# Recognition of the helical face of HPr by a nanobody

A lysine on one helix of the bacterial phosphocarrier protein HPr offered a binder two kinds of chemistry: a charged tip to pair with and a hydrocarbon stem to lie against. Beside it, nonpolar side chains formed a patch bordered by polar and acidic residues. Variants of a nanobody were compared at this site, each candidate being made from the best design so far, called the parent. Every structure and binding verdict came from a computed model, not from measurement.

Target sequence: MIEREVEIINETGLHTRPGNQFVKLAKTFPCDIIVRRGETEFSAKSLLKLMKVGVSKGDHITIVCDGEKENEAIDALSNFLANLTE

Starting nanobody: QVQLVESGGGLVQAGGSLRLSCAASGRTSSTITMGWFRRAPGKEREFVATILLEFGVLFYTDSVKGRFTISRDHAKNTVSLQMNSLRPEDTAVYYCAASRKITLYMDVSEADYWGQGTRVTVSA

Predicted complex (target, then binder):
Amino acid sequence: MIEREVEIINETGLHTRPGNQFVKLAKTFPCDIIVRRGETEFSAKSLLKLMKVGVSKGDHITIVCDGEKENEAIDALSNFLANLTE
Amino acid sequence: QVQLVESGGGLVQAGGSLRLSCAASGRTSSTITMGWFRRAPGKEREFVATILLEFGVLFYTDSVKGRFTISRDHAKNTVSLQMNSLRPEDTAVYYCAASRKITLYMDVSEADYWGQGTRVTVSA
């Protein structure tokens, strides 16, 4: 299990298209992937739950990856978030 | 099934810049990751940079961070490597590589397709 905190820097956060791409990327990895914001946790592979939580610019989230390819998953997802422009 | 053709290599003075391009053709829809490797004289191929094509996720080996930039042109089906602040130790044959898997720090064994290479020489 590995985890990493990331600040959401793009204007739209993980609403609409960036959120859809984040979930799509998460689904390509075999490990369990959880997003934590404060006391709220949800699967990074659930678009429905991501949309309900509403992750916005300035939020600090923790990505938790546990299982096969966990190091690759956390690097890919954190890099994706750090380079978002929309 | 996928052909990769590199261009843009050449001779340049230390501190100079070059831009390499890799054109992909054939059945490219199965390609998920593209990247660059290099082979210095007498050495093994080493990883330089990758891009996850759909997601625009970028990775670099430590020695090139801040100097090299990998990018994609969707319209031309090309991946480029902008090389700035070149050093003599960057002298190598540069190879474009592609993989059908997601792989960030692509190992040589994970590349499914290779280009023929383009030579970059950086003189002192």

Numbering ran sequentially along each chain, without an antibody scheme. In the nanobody's CDR2 loop, Glu54 formed a salt bridge with that lysine, HPr Lys24, while Phe55, Val57 and Phe59 lay against the helices and the backbone of Leu58 hydrogen-bonded to HPr Asn79. From CDR3, Ile102 and Leu104 also reached the target.

## The CDR2 and CDR3 contact loops

Candidate 1 changed nanobody Phe55 to Leu, Leu58 to Thr and Tyr105 to Phe. Phe55 had rested on HPr Lys24 and Leu25, Leu58 had made its backbone bond to HPr Asn79, and Tyr105 had grazed HPr Asp75. Predicted affinity was far lower, and the model found no reliable binding position. Loss of the ring at 55 was a plausible cause, though the three effects could not be separated.

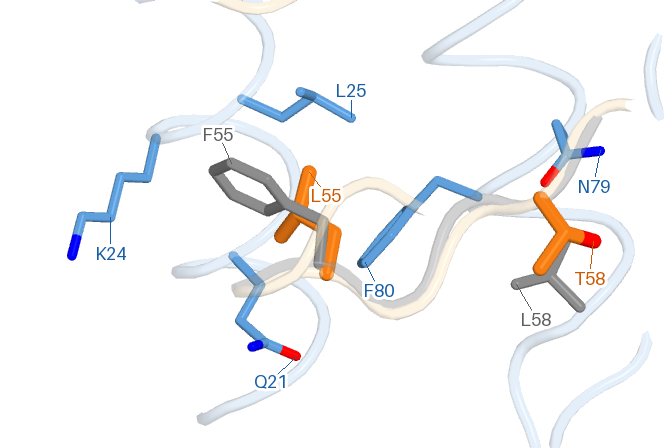
Phe55 to Leu and Leu58 to Thr are laid onto the parent's pose, with old side chains gray, new ones orange, and HPr residues, including Lys24, Leu25 and Asn79, blue. Each close-up shows one of several predicted models, with close polar atoms joined by dashes; the text goes by what most predictions agree on, which may be fewer bonds.

Candidate 2 combined Tyr105 to Lys, Asp107 to Ser and Asp112 to Asn in CDR3. Only the tyrosine had reached the target, lightly, at Asp75. Predicted binding was essentially unchanged, and the parent was kept. None of the new residues made a lasting contact, and nanobody Phe59 lost its contact with HPr Asp75. In this parent, the three positions apparently contributed little.

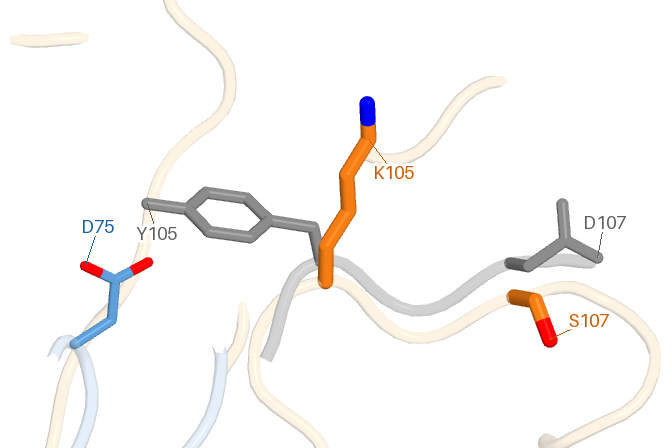
Tyr105 to Lys and Asp107 to Ser are shown with HPr Asp75.

In candidate 3, the replacements were Glu54 to Asp, Leu58 to Ser and Ile102 to Leu, at residues that had met HPr Lys24, Asn79 and Thr28, respectively. The set was disfavored by the calculation, and its placement on HPr was uncertain. Aspartate, a methylene shorter than glutamate, may have reached the lysine less easily, but either accompanying change could also have mattered.

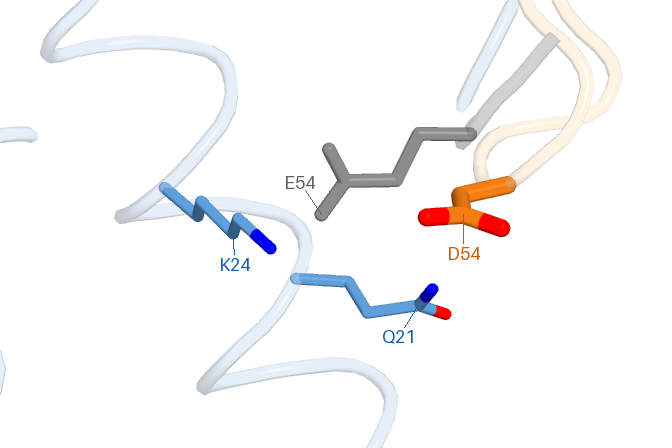
Glu54 to Asp is shown beside HPr Gln21 and Lys24.

Candidate 4 changed only Phe55 to Tyr, adding a hydroxyl to the ring that lay on HPr Lys24 and Leu25. This was predicted to weaken binding greatly, and no dependable complex emerged. The ring's tip probably occupied a close, nonpolar space, where a hydroxyl would lack room or a hydrogen-bond partner.

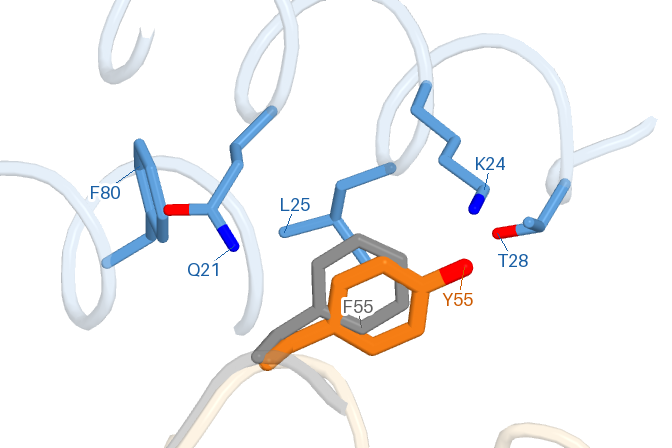
Phe55 to Tyr is laid onto the parent's pose near HPr Lys24, Leu25 and Phe80.

## The surface around HPr Thr28 and Phe29

Candidate 5 carried Ser99 to Asp, Ile102 to Val and Leu104 to Pro in CDR3. Ser99 had made no steady contact, Ile102 had touched HPr Thr28, and Leu104 had lain against HPr Glu72 and Ala76. Predicted affinity was higher, and this candidate became the parent.

Val102 kept HPr Thr28, Pro104 kept HPr Glu72, and both reached Phe29 in a target loop, while Asp99 had no regular partner. The unchanged nanobody Tyr105 gained a hydrogen bond to HPr Asp75. Smaller side chains and proline's restricted backbone may have seated CDR3 more closely, although no replacement could be credited alone.

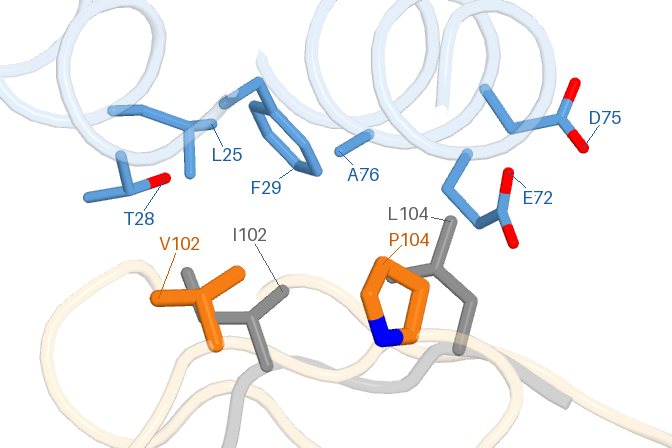
Leu104 to Pro and Ile102 to Val are shown with HPr Thr28, Phe29, Glu72 and Ala76.

Candidate 6 joined Phe55 to Tyr with Phe59 to Leu and Val102 to Ala. On HPr, Phe55 had covered Lys24 and Leu25, Phe59 had covered Asp75 and Ala76, and Val102 had met Thr28 and Phe29. Predicted binding was sharply reduced, with no well-defined docking. The tyrosine had already been damaging alone in the earlier parent, so the cost of shrinking the other two residues remained unknown.

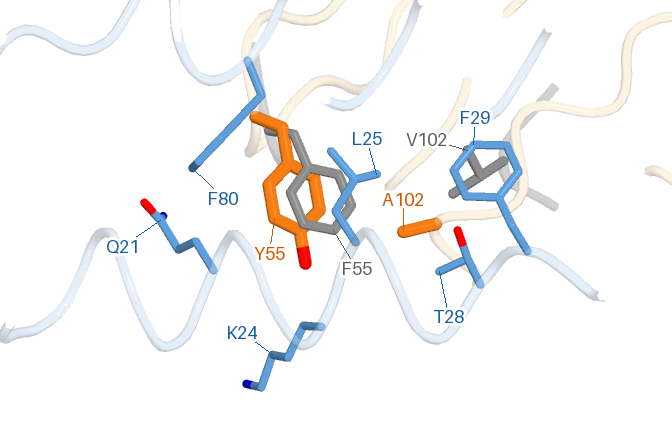
Phe55 to Tyr and Val102 to Ala are shown with HPr Lys24, Leu25, Thr28 and Phe29.

## CDR1, beside the interface

Candidate 7 changed Ile32 to Glu, at a CDR1 position with no persistent target contact. The calculation favored it, and Glu32 was carried forward. The glutamate made no steady contact either, so direct interactions did not explain the gain.

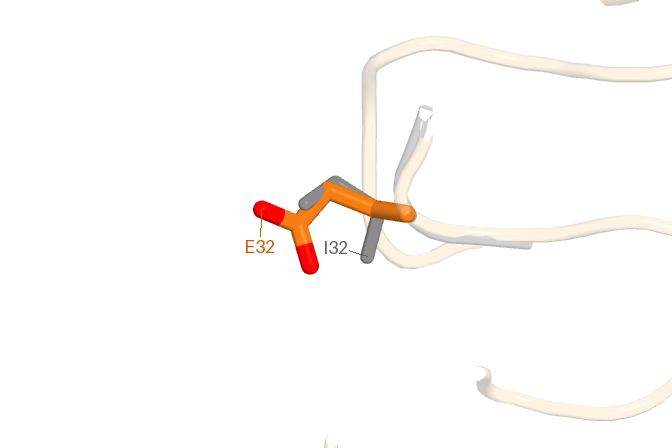
Ile32 to Glu is shown with no HPr residue near enough to draw.

## The two helices of the site

Candidate 8 changed Pro104 to Val, where the proline had rested on HPr Phe29 and Glu72. Predicted affinity was lower. Valine kept both partners, and nanobody Phe59 even gained contact with HPr Asn79. Proline's advantage therefore seemed to lie in shaping the loop, consistent with the earlier gain when it took the place of leucine.

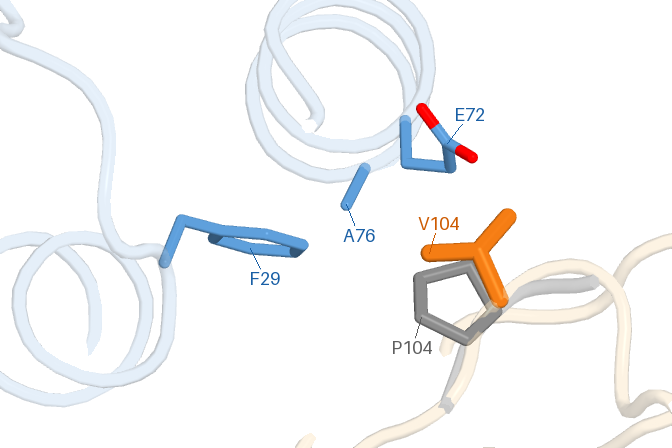
Pro104 to Val is shown against HPr Phe29, Glu72 and Ala76.

Phe59 to Asn, in candidate 9, exchanged the ring lying over HPr Asp75 and Ala76 for a small amide. The replacement was strongly disfavored by the calculation, which could not place the nanobody reliably. A broad ring can cover the shallow surface that alanine leaves on a helix, and asparagine was probably too small and polar to do so.

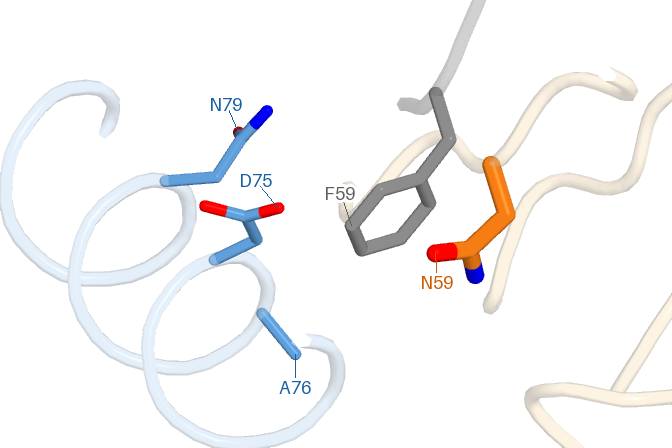
Phe59 to Asn is shown with HPr Asp75, Ala76 and Asn79.

Candidate 10 changed Tyr105 to Phe. The tyrosine had leaned on HPr Glu72 and hydrogen-bonded to HPr Asp75. Predicted binding was greatly reduced. The ring still touched Glu72, but the bond disappeared and the nanobody shifted, with Val57 leaving HPr Asn79 and Phe59 leaving HPr Asp75. The hydroxyl thus appeared to hold the interface in register. Candidate 2 had tolerated lysine here, presumably because its parent had no such bond to lose.

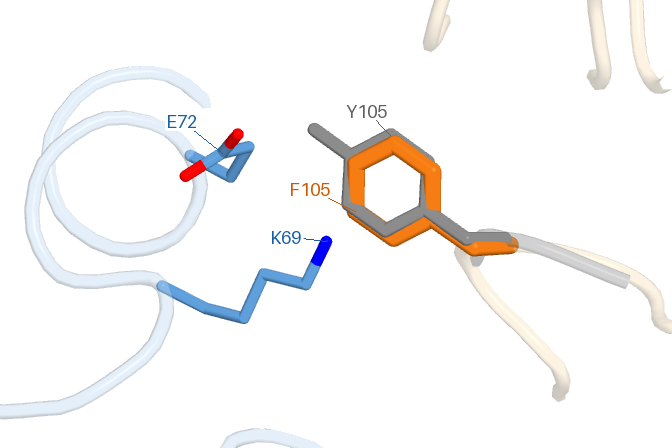
Tyr105 to Phe is shown near HPr Lys69 and Glu72, with the parent laid onto the new pose.

In candidate 11, Val102 to Gln altered the residue sitting on HPr Thr28. The outcome was a much lower predicted affinity. Glutamine still touched the threonine, and nanobody Val57 gained HPr Ala76, so lost contacts were not the explanation. A long, flexible amide may have been costly to immobilize and shield from water.

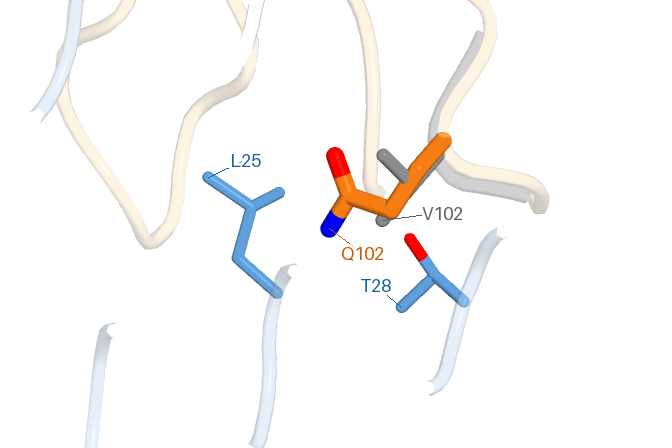
Val102 to Gln is shown beside HPr Leu25 and Thr28.

Candidate 12 changed Val57 to Phe, where the valine had fitted against HPr Asn79 and Phe80. It was predicted to weaken binding severely, and no trustworthy arrangement was found. Both side chains were nonpolar, so the likely difficulty was size, with the ring crowding the helix.

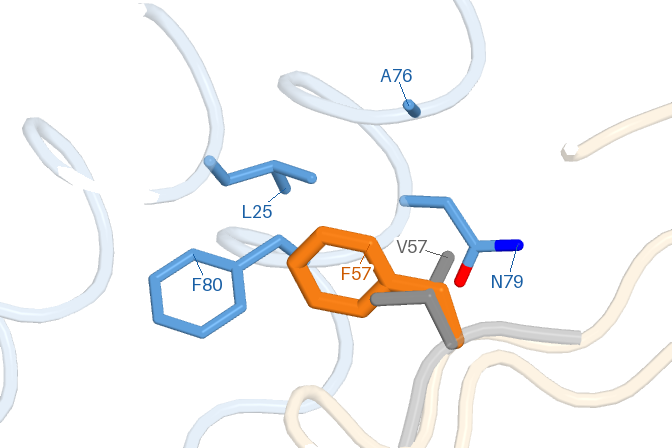
Val57 to Phe is laid onto the parent's pose among HPr Leu25, Ala76, Asn79 and Phe80.

## The rim of the interface

Candidate 13 changed Asp99 to Ser, restoring the starting residue where aspartate had made no steady contact. Predicted binding was improved, and this became the parent. Serine also lacked a target partner, leaving the gain unexplained by contacts. The result suggested that candidate 5 had owed its advantage to the changes at 102, 104 or both.

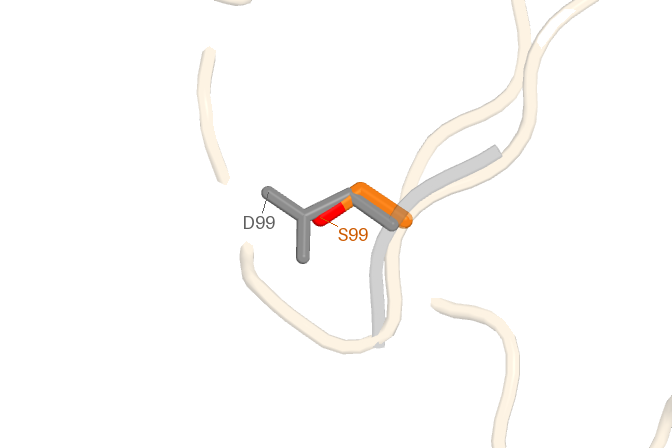
Asp99 to Ser is shown with no HPr residue within drawing range.

Candidate 14 combined Glu32 to Lys, Leu58 to Thr and Thr103 to Pro. Leu58 had only brushed HPr Asn79, and the other two had no stable target contact. The calculation strongly disfavored the set. Thr58 kept the light touch, Lys32 found no partner, Pro103 reached HPr Phe29, and Val57 gained HPr Ala76. However, nanobody Tyr105 lost both its packing and its hydrogen bond with HPr Asp75. A second proline may have bent CDR3 away from that anchor, though the charge reversal or Thr58 could have shared the blame.

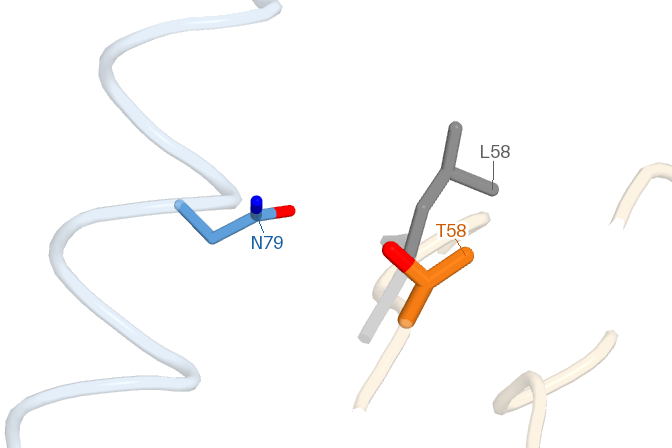
Leu58 to Thr is shown next to HPr Asn79.

## The span from HPr Lys24 to Asp75

Candidate 15 carried Phe59 to Asn, Val102 to Lys and Tyr105 to Glu. On HPr, Phe59 had touched Asp75 and Ala76, Val102 had touched Thr28, and Tyr105 had lain on Glu72 and Asp75, hydrogen-bonding to the latter. Predicted affinity was far lower, and the binding position was unresolved. Asn59 had already been costly alone, and a glutamate facing two target carboxylates probably added repulsion.

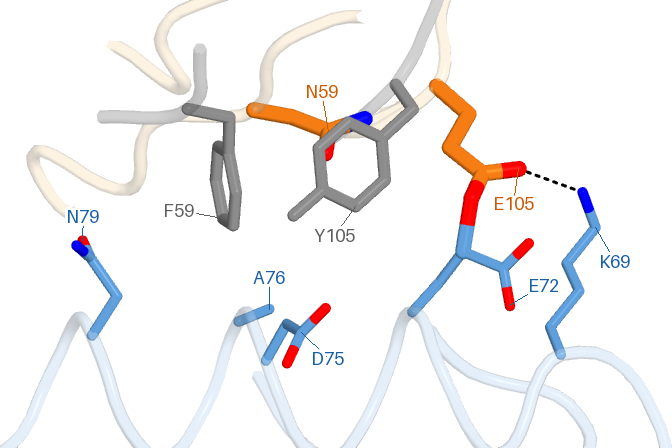
Tyr105 to Glu and Phe59 to Asn are shown with HPr Glu72, Asp75, Ala76 and Asn79.

Candidate 16 changed Glu54 to Asn, Phe55 to His and Tyr105 to Asn. Glu54 had paired with HPr Lys24, Phe55 had covered HPr Gln21, Lys24 and Leu25, and Tyr105 had engaged HPr Glu72 and Asp75. Together the replacements were predicted to weaken binding greatly, and the model settled on no convincing complex. The lost charge, the more polar ring and the shorter reach at 105 might each have contributed.

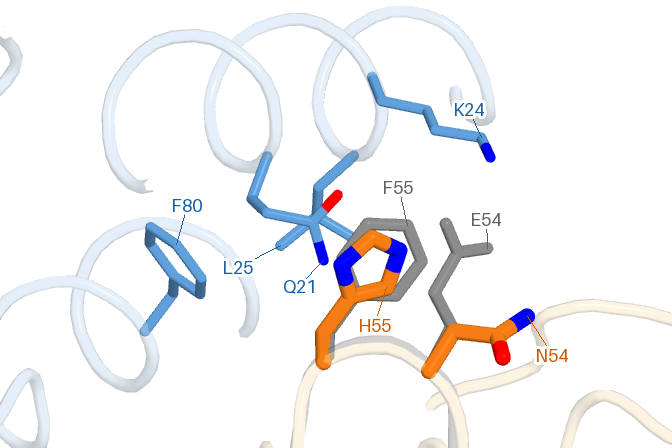
Phe55 to His and Glu54 to Asn are laid onto the parent's pose near HPr Gln21, Lys24 and Leu25.

## The N-terminal side of CDR3

In candidate 17, Val102 to Ser replaced the side chain resting on HPr Thr28. Predicted binding was much reduced. Serine only skimmed HPr Thr28 and Phe29. Taken with the glutamine result, this suggested a need for compact nonpolar bulk, which neither a smaller nor a longer polar residue supplied.

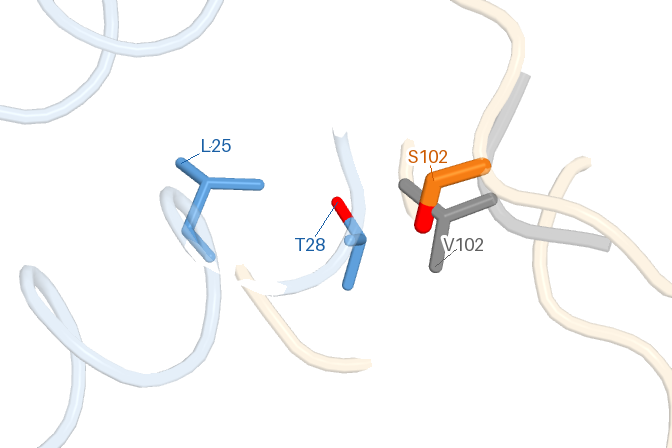
Val102 to Ser is shown beside HPr Leu25 and Thr28.

Candidate 18 changed Arg100 to Asn, at a position with no lasting target contact. Predicted affinity stayed about the same, and the parent was retained. Asparagine likewise found no partner, so this side chain probably mattered little to recognition.

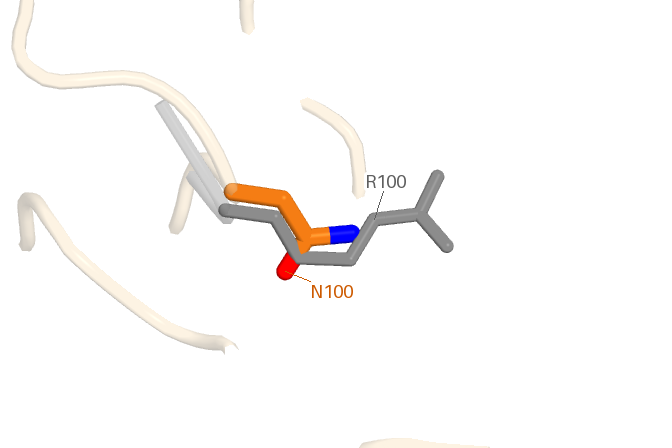
Arg100 to Asn is shown with no HPr residue close enough to include.

## The whole interface

The best design was candidate 13, whose predicted affinity was far higher than that of the starting nanobody. It differed from the start by Ile32 to Glu, Ile102 to Val and Leu104 to Pro, and its interface was modelled with confidence.

Final nanobody: QVQLVESGGGLVQAGGSLRLSCAASGRTSSTETMGWFRRAPGKEREFVATILLEFGVLFYTDSVKGRFTISRDHAKNTVSLQMNSLRPEDTAVYYCAASRKVTPYMDVSEADYWGQGTRVTVSA

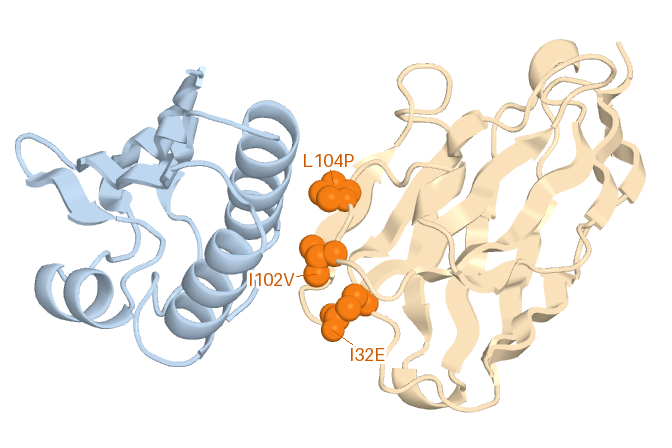
The final complex is shown with HPr pale blue, the nanobody pale orange, and the side chains that differ from the start as orange spheres.

In CDR2, the predictions favored phenylalanine at 55 against HPr Gln21, Lys24 and Leu25, a small nonpolar valine at 57 against HPr Asn79 and Phe80, and phenylalanine at 59 over HPr Asp75 and Ala76. Glutamate at 54 supplied the salt bridge to HPr Lys24, although its value was never tested alone.

In CDR3, they favored valine at 102 on HPr Thr28, proline at 104 against HPr Phe29 and Glu72, and tyrosine at 105, hydrogen-bonded to HPr Asp75. Outside the contact surface, Glu32 and Ser99 were preferred for reasons the contacts did not reveal. The changes to avoid, by these calculations, were an added hydroxyl at 55, a bulky ring at 57, polar residues at 59 or 102, loss of the proline at 104, and removal of the hydroxyl at 105 once it had engaged the target's aspartate.